# Fitting a helical minibinder to the loops of a MORN repeat protein

The most distinctive residue at this site is a histidine on a target loop, with a tryptophan beside it and a group of glutamates nearby. The target is a MORN repeat variant from Bacteroidota, and the sequence here may be just one domain of it.

Target sequence: MESFLLKGENGYIKVELEQVFDFPNGTSHWGGYDVKTNIEIKSGNFKVNSSFYTSTGEIYLFYNSLKEKNNLLSGQVFYKNHEENTLITLTYDDLGHIVVEGTFSEENQFSNNLDFEFHTDQSYIKYTIKELETIVNKYGGMTGIKDK

Starting minibinder, 87 residues: SEAEEENEEDFQELSRQLRALFGNDPVLIEFLRQLQEMLRSGASSDEMQKLYLDAKKELYKKGYPRSDAEQMRRHFYGFLLRVFSRR

Predicted complex (target, then binder):
């Protein structure tokens, strides 16, 4: 089961790919393959244990953006799944420190959501990039794994 | 045109699939009416996705089983894939 971890001092976001649908033959409208995830968020005293839907294409775009900005040590990286209930922004400051912030909303009849923020740095992010790379190596990019 | 005919066929299949889940629920009926209008006017997948998310939220409030919502998701995204792969 593939996963990636955005870890910092007072928080983390862990995303596991619980199920990747129709791999390798049935791709997603949103790029790559449709995915049901398990997500854990800790931010201060708040915790989430839930799930959301994404695609490996959305993960691939996030991976490429994070890799690029981490190499530059500047700018912002955005993740948003196509159902818009998981949003993550990483913002690099002038010293290479990183603010991770965003929102998570439940997909059910309740209107619960968490706005989260925690801080991290390059020493953590390099491992996140390696975990994302493993996912991208297995599932490919926006067109999935090309079959000749 | 052939693409318009194929789009209409895909829409009718989606309609049949979702009616099997929700019957004649007013939220579903309005979703299908607006989606068909968007399809015929060439709306973007982002516009259709927004309509779907609003409808799904309203259906959640009515307490339908979660498995019905998951089937709706698969049917709708299958529809989007077929329509927009032709463009």
């Amino acid at each position: 089961m593939e996963s990636f971890l955005l870890k910092g001092e007072n928080g983390y976001i862990k995303v596991e790919l619980e199920q990747v649908f129709d791999f390798p033959n049935g791709t997603s409208h949103w790029g790559g393959y449709d995915v049901k995830t398990n997500i854990e968020i800790k931010s201060g005293n708040f915790k989430v244990n839930s799930s959301f839907y994404t695609s490996t294409g959305e993960i691939y775009l996030f991976y490429n953006s994070l890799k690029e900005k981490n190499n530059l040590l500047s700018g912002q990286v955005f993740y948003k799944n196509h159902e818009e209930n998981t949003l993550i922004t990483l913002t690099y400051d002038d010293l290479g420190h990183i603010v991770v912030e965003g929102t998570f909303s439940e997909e059910n009849q309740f209107s619960n959501n968490l706005d989260f923020e925690f801080h991290t740095d390059q020493s953590y992010i390099k491992y996140t990039i390696k975990e994302l790379e493993t996912i991208v190596n297995k599932y490919g990019g926006m067109t999935g794994i090309k079959d000749k | 045109s052939e693409a318009e005919e194929e789009n209409e066929e895909d829409f009718q299949e989606l309609s049949r699939q979702l009616r099997a889940l929700f019957g004649n629920d007013p939220v579903l009926i309005e979703f299908l009416r607006q989606l068909q209008e968007m399809l015929r006017s060439g709306a973007s997948s982002d516009e259709m996705q927004k309509l779907y998310l609003d409808a799904k939220k309203e259906l959640y409030k009515k307490g339908y089983p979660r498995s019905d919502a998951e089937q709706m998701r698969r049917h709708f995204y299958g529809f989007l894939l077929r329509v927009f792969s032709r463009r």

Every effect below comes from comparing predicted interfaces, so both the structures and the outcomes are computed rather than measured.

The binder meets the target with helices 3 and 4. Its Ser45, Leu80, Leu81 and Phe84 gather around target His29, while its Gln49 and Tyr77 reach target Trp30 and His82. Binder Leu53, Lys56, Tyr60 and Arg73 face the acidic loops carrying target Glu83 and Glu107. Each mutant is made from the best design so far, which I call the template.

## 1. Q49I

One would expect the Q49I mutant to bind far more weakly than the template. Binder Gln49, on helix 3, lies against target Trp30 and hydrogen bonds to the backbone of target His82. With isoleucine there, the binder cannot be placed reliably. Isoleucine has no polar group to make that bond, which may matter more than any hydrophobic surface it offers the tryptophan.

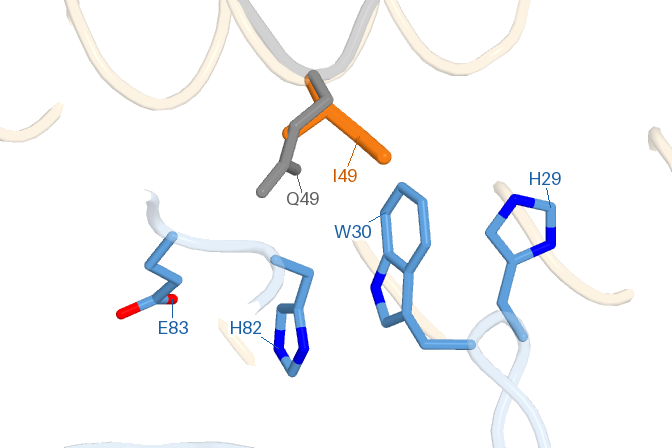
Q49I is laid onto the template's pose near target His29, Trp30, His82 and Glu83, with the old side chain gray, the new one orange and target residues blue. The close-ups each come from a single predicted structure, whose polar contacts are dashed; a bond that most other predictions lack is treated as absent in the text.

## 2. L53G

In silico, the affinity of L53G falls steeply relative to the template. Binder Leu53, a turn further along helix 3, rests against target Glu83, and the glycine mutant has no trustworthy docked position. Glycine removes the side chain and tends to destabilize helices, so either effect could be responsible.

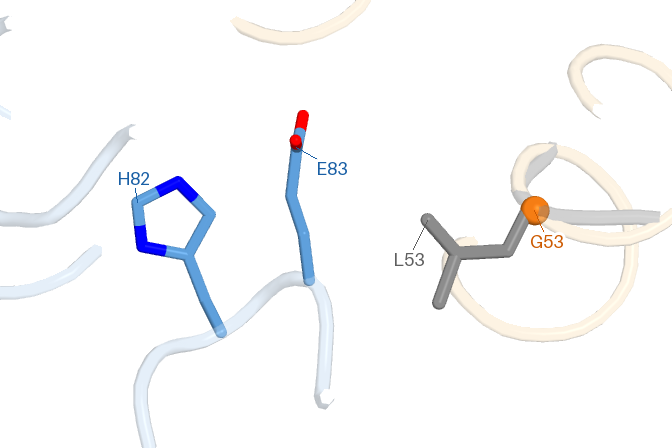
L53G is overlaid on the template's pose beside target His82 and Glu83.

## 3. L53R

Relative to the template, L53R is predicted to bind much worse. A positive charge near target Glu83 and Glu84 looks reasonable on paper, yet no convincing complex emerges to replace the one in which leucine meets Glu83. Taken with the glycine result, this suggests that the position needs a medium-sized nonpolar side chain despite its acidic surroundings.

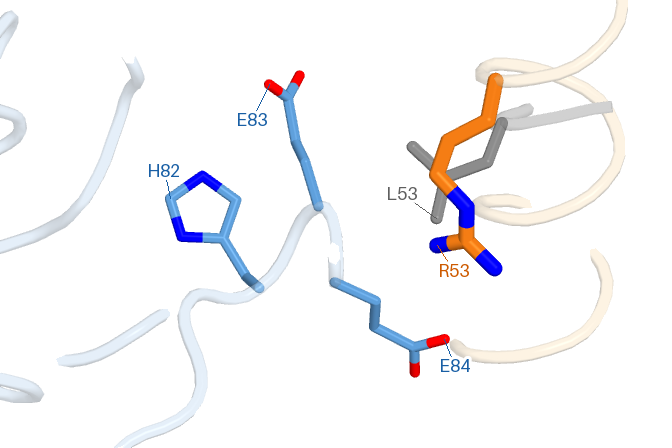
L53R is shown with target His82, Glu83 and Glu84.

## 4. E9R

The modeled complex suggests that E9R leaves binding about where it is in the template. Binder position 9 is on helix 1, and neither glutamate nor arginine keeps up any contact with the target. The charge reversal is probably too remote to matter, and it is not kept.

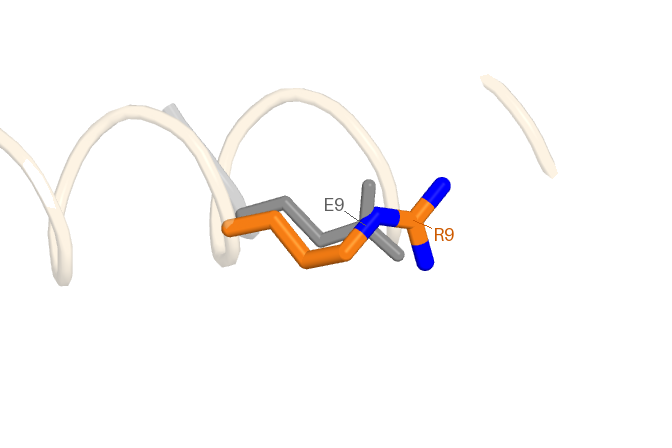
E9R is shown with no target residue close enough to draw.

## 5. R66M

R66M would be expected to bind about as tightly as the template. Binder Arg66, on helix 4, only grazes target Glu107 and Asn108, and methionine likewise just brushes Glu107. The arginine's charge seems to earn little from such a glancing approach. The template is unchanged.

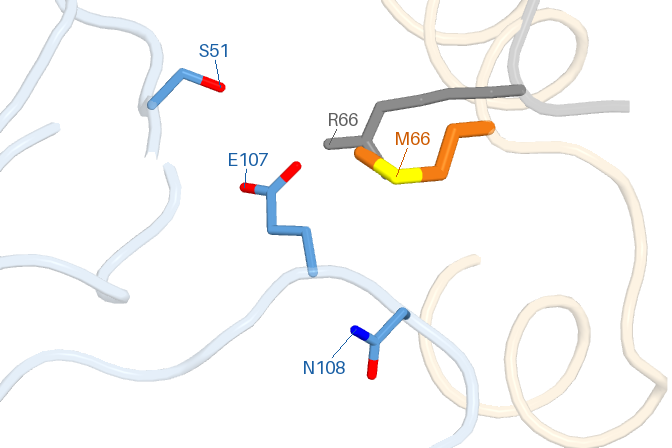
R66M appears alongside target Ser51, Glu107 and Asn108.

## 6. L80Y

The computed affinity of L80Y drops far below the template's. Binder Leu80, on helix 4, sits against target His29, and with tyrosine the binding mode becomes uncertain. A likely reading is that the longer, rigid ring with its hydroxyl cannot reproduce leucine's fit beside the histidine.

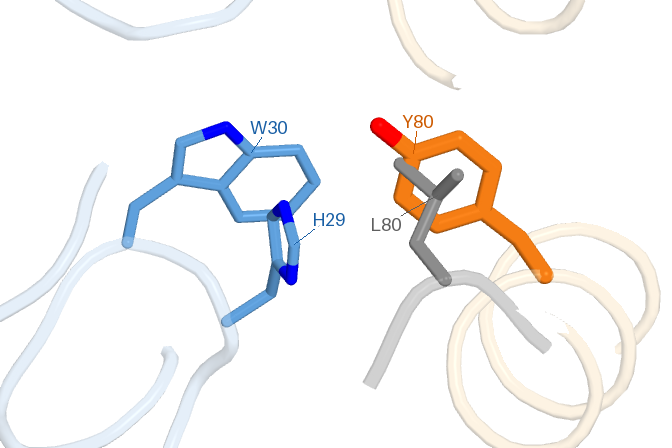
L80Y is shown next to target His29 and Trp30.

## 7. S45L

Compared with the template, S45L probably binds much worse, going by the prediction. Binder Ser45, on helix 3, both touches target His29 and hydrogen bonds to it, whereas the leucine mutant finds no dependable placement. Leucine removes the hydroxyl and adds bulk at once, so this mutant cannot separate a lost bond from crowding.

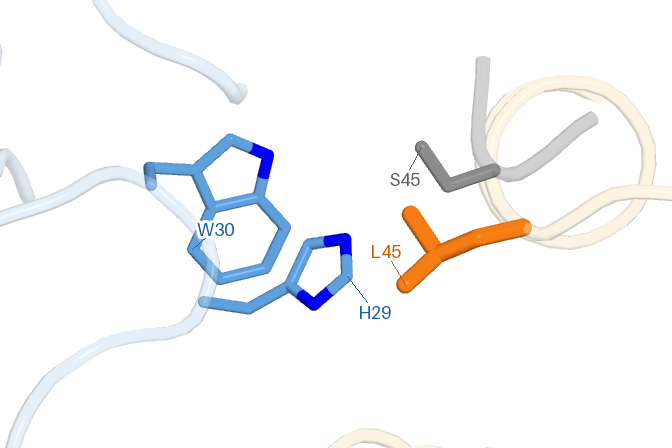
S45L is drawn with target His29 and Trp30.

## 8. Y60F

Modeling suggests that Y60F makes little difference to binding versus the template. Binder Tyr60, on helix 3, leans on target Glu107 and Asn108, and phenylalanine does the same. The hydroxyl therefore looks dispensable, but with no gain the template keeps tyrosine.

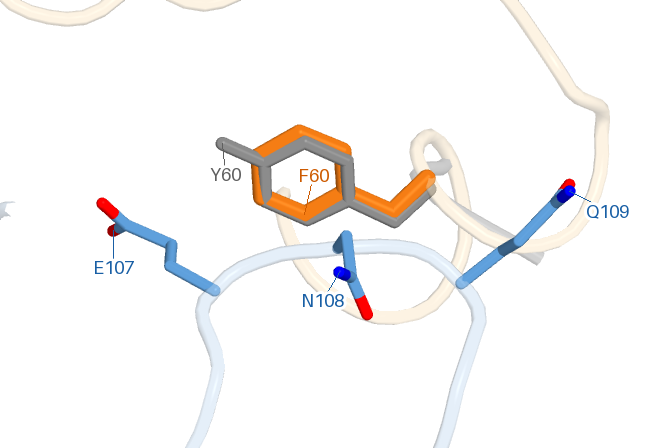
Y60F is shown by target Glu107, Asn108 and Gln109.

## 9. L80H

One would expect L80H to hold the target far more weakly than the template does. Where binder Leu80 nestles against target His29, a histidine leaves the complex without a well-defined arrangement. Both replacements at this position are flat rings with polar groups, so the inference is that an aliphatic side chain suits it better.

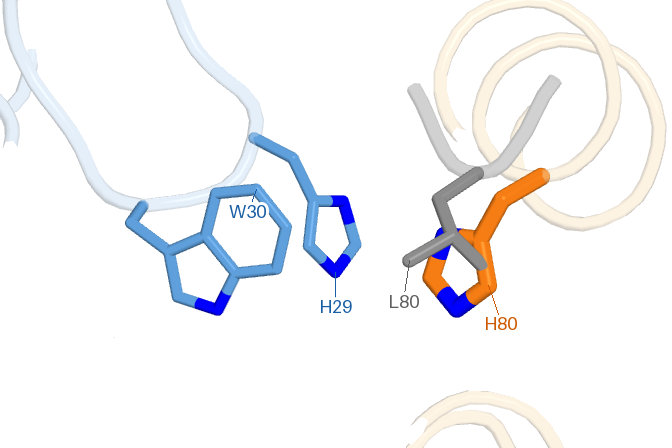
L80H appears beside target His29 and Trp30.

## 10. Q49N

In silico, Q49N improves greatly on the template's affinity, and this mutant becomes the new template. Like glutamine, binder Asn49 contacts target Trp30 and hydrogen bonds to the backbone of target His82, but it is one methylene shorter. Elsewhere, binder Leu53 now reaches target Glu84, while target Glu83 loses its salt bridge to binder Arg73 and its hydrogen bond to binder Tyr77.

The shorter amide may make the same bond with less flexibility, or let helix 3 settle more comfortably. A need for the amide also fits the isoleucine result. Still, the contact changes alone do not explain so large a gain.

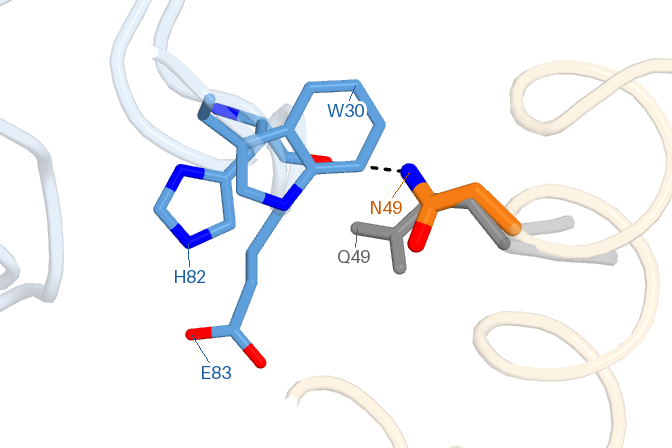
Q49N is shown with target Trp30, His82 and Glu83.

## 11. Y60L

Relative to the template, which now carries Asn49, Y60L is predicted to bind about the same. In this template, binder Tyr60 lies against target Glu107 and Asn108 and also hydrogen bonds to the Glu107 backbone. Leucine keeps the packing and gives up the bond. As with phenylalanine, a sizeable nonpolar surface appears sufficient. Tyrosine stays.

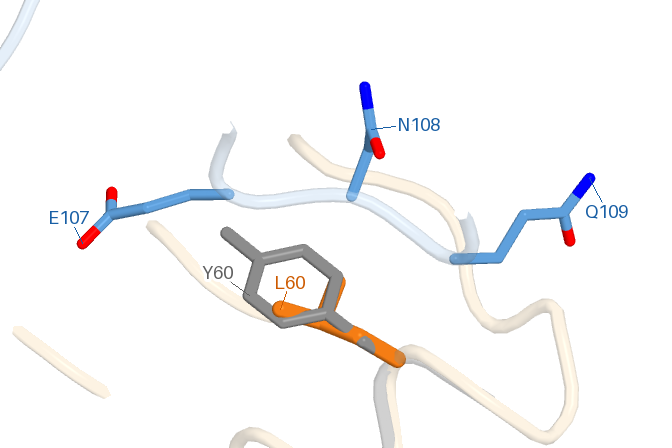
Y60L is drawn near target Glu107, Asn108 and Gln109.

## 12. H75G

The modeled complex suggests that H75G does not appreciably change binding versus the template. Although binder His75 belongs to helix 4, it has no lasting contact with the target, and neither does glycine. The contrast with L53G hints that the cost of a glycine depends on what the lost side chain touches. The substitution is not carried forward.

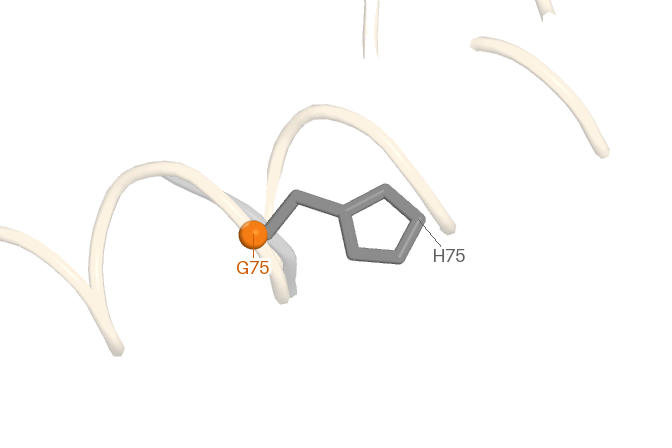
H75G is shown without target residues, as none is near enough.

## 13. R16A

The R16A mutant is expected to bind roughly as tightly as the template. Binder position 16 is on helix 1 and makes no consistent target contact as either arginine or alanine, so there is presumably little to lose. The template retains arginine.

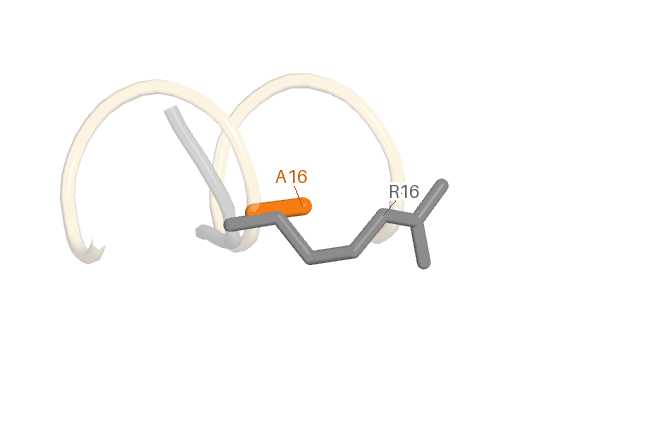
R16A appears with no target residue in drawing range.

## 14. F84W

The computed affinity of F84W declines relative to the template, though less drastically than with the changes at position 80. Binder Phe84, on helix 4, presses against target His29, and tryptophan keeps that contact. The contacts do not explain the loss, although the larger ring may fit less neatly. Phenylalanine stays.

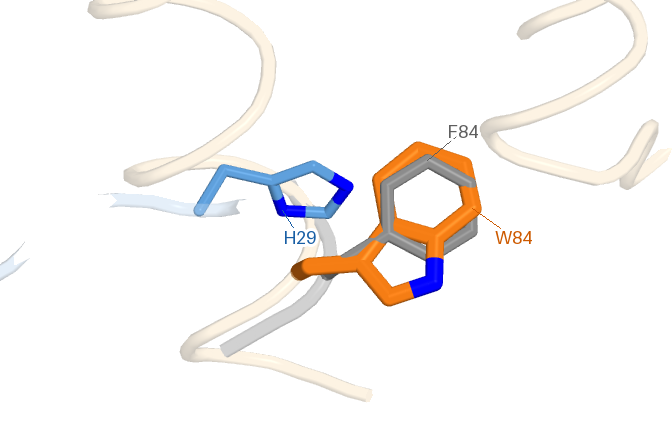
F84W is shown against target His29.

## 15. K56M

Relative to the template, K56M is predicted to bind better, and it is carried forward. Binder Lys56, on helix 3, forms salt bridges with target Glu83 and Glu107, whereas methionine makes no persistent target contact. In the mutant, binder Arg73 picks up salt bridges to those same glutamates.

One interpretation is that the lysine and arginine compete for the same acidic partners, and removing the lysine's charge lets the arginine move in. Methionine also sits well in helices. When you assess a salt bridge, check which neighbor could take it over.

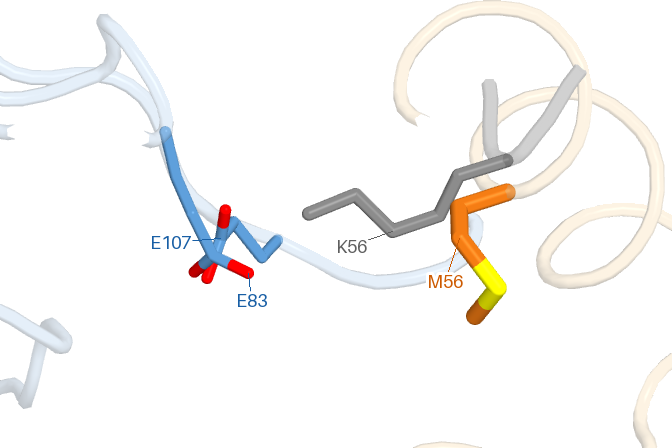
K56M is drawn with target Glu83 and Glu107.

## 16. A3V

Modeling suggests that A3V leaves binding essentially unchanged from the template, now carrying Asn49 and Met56. Binder position 3 lies near the start of helix 1, where neither alanine nor valine engages the target in any sustained way. The substitution is not kept.

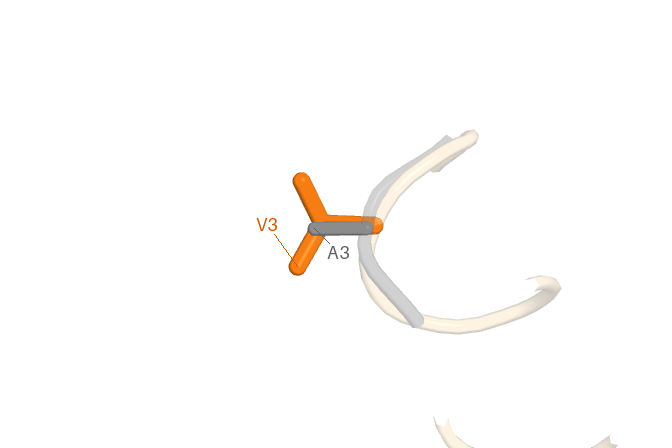
A3V is shown with no target residue nearby.

## The final design and what the target wants

The best design overall is Q49N+K56M, predicted to bind far better than the starting minibinder and with a confidently modeled interface.

Final sequence: SEAEEENEEDFQELSRQLRALFGNDPVLIEFLRQLQEMLRSGASSDEMNKLYLDAMKELYKKGYPRSDAEQMRRHFYGFLLRVFSRR

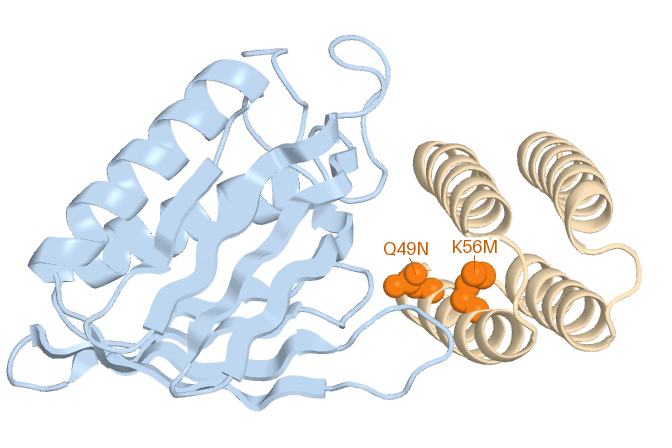
The whole final complex shows the target in pale blue and the binder in pale orange, with the Q49N and K56M side chains as orange spheres.

Around target His29, the predictions favor the original binder residues: a small hydrogen-bonding serine at 45, an aliphatic leucine at 80, and phenylalanine over tryptophan at 84. At target Trp30 and His82, they favor a short amide at binder position 49 that can bond to the backbone. Binder Leu81 and Tyr77 also line these patches, but neither is varied here.

Against the target's acidic loops, the predictions favor leucine at binder position 53 and neutral methionine over lysine at 56, with binder Arg73 pairing with target Glu83 and Glu107. Binder position 60 accepts tyrosine, phenylalanine or leucine. The final model also links binder Glu70 to target Lys36 and Tyr53, and binder Arg74 to target Asp22, though no mutant directly tests binder positions 70, 73 or 74.

The substitutions at binder positions 3, 9, 16, 66 and 75 make little predicted difference. The ones to avoid are in the center of the interface: leucine or isoleucine in place of the hydrogen-bonding side chains at 45 and 49 respectively, glycine or arginine at 53, polar rings at 80, and a larger ring at 84.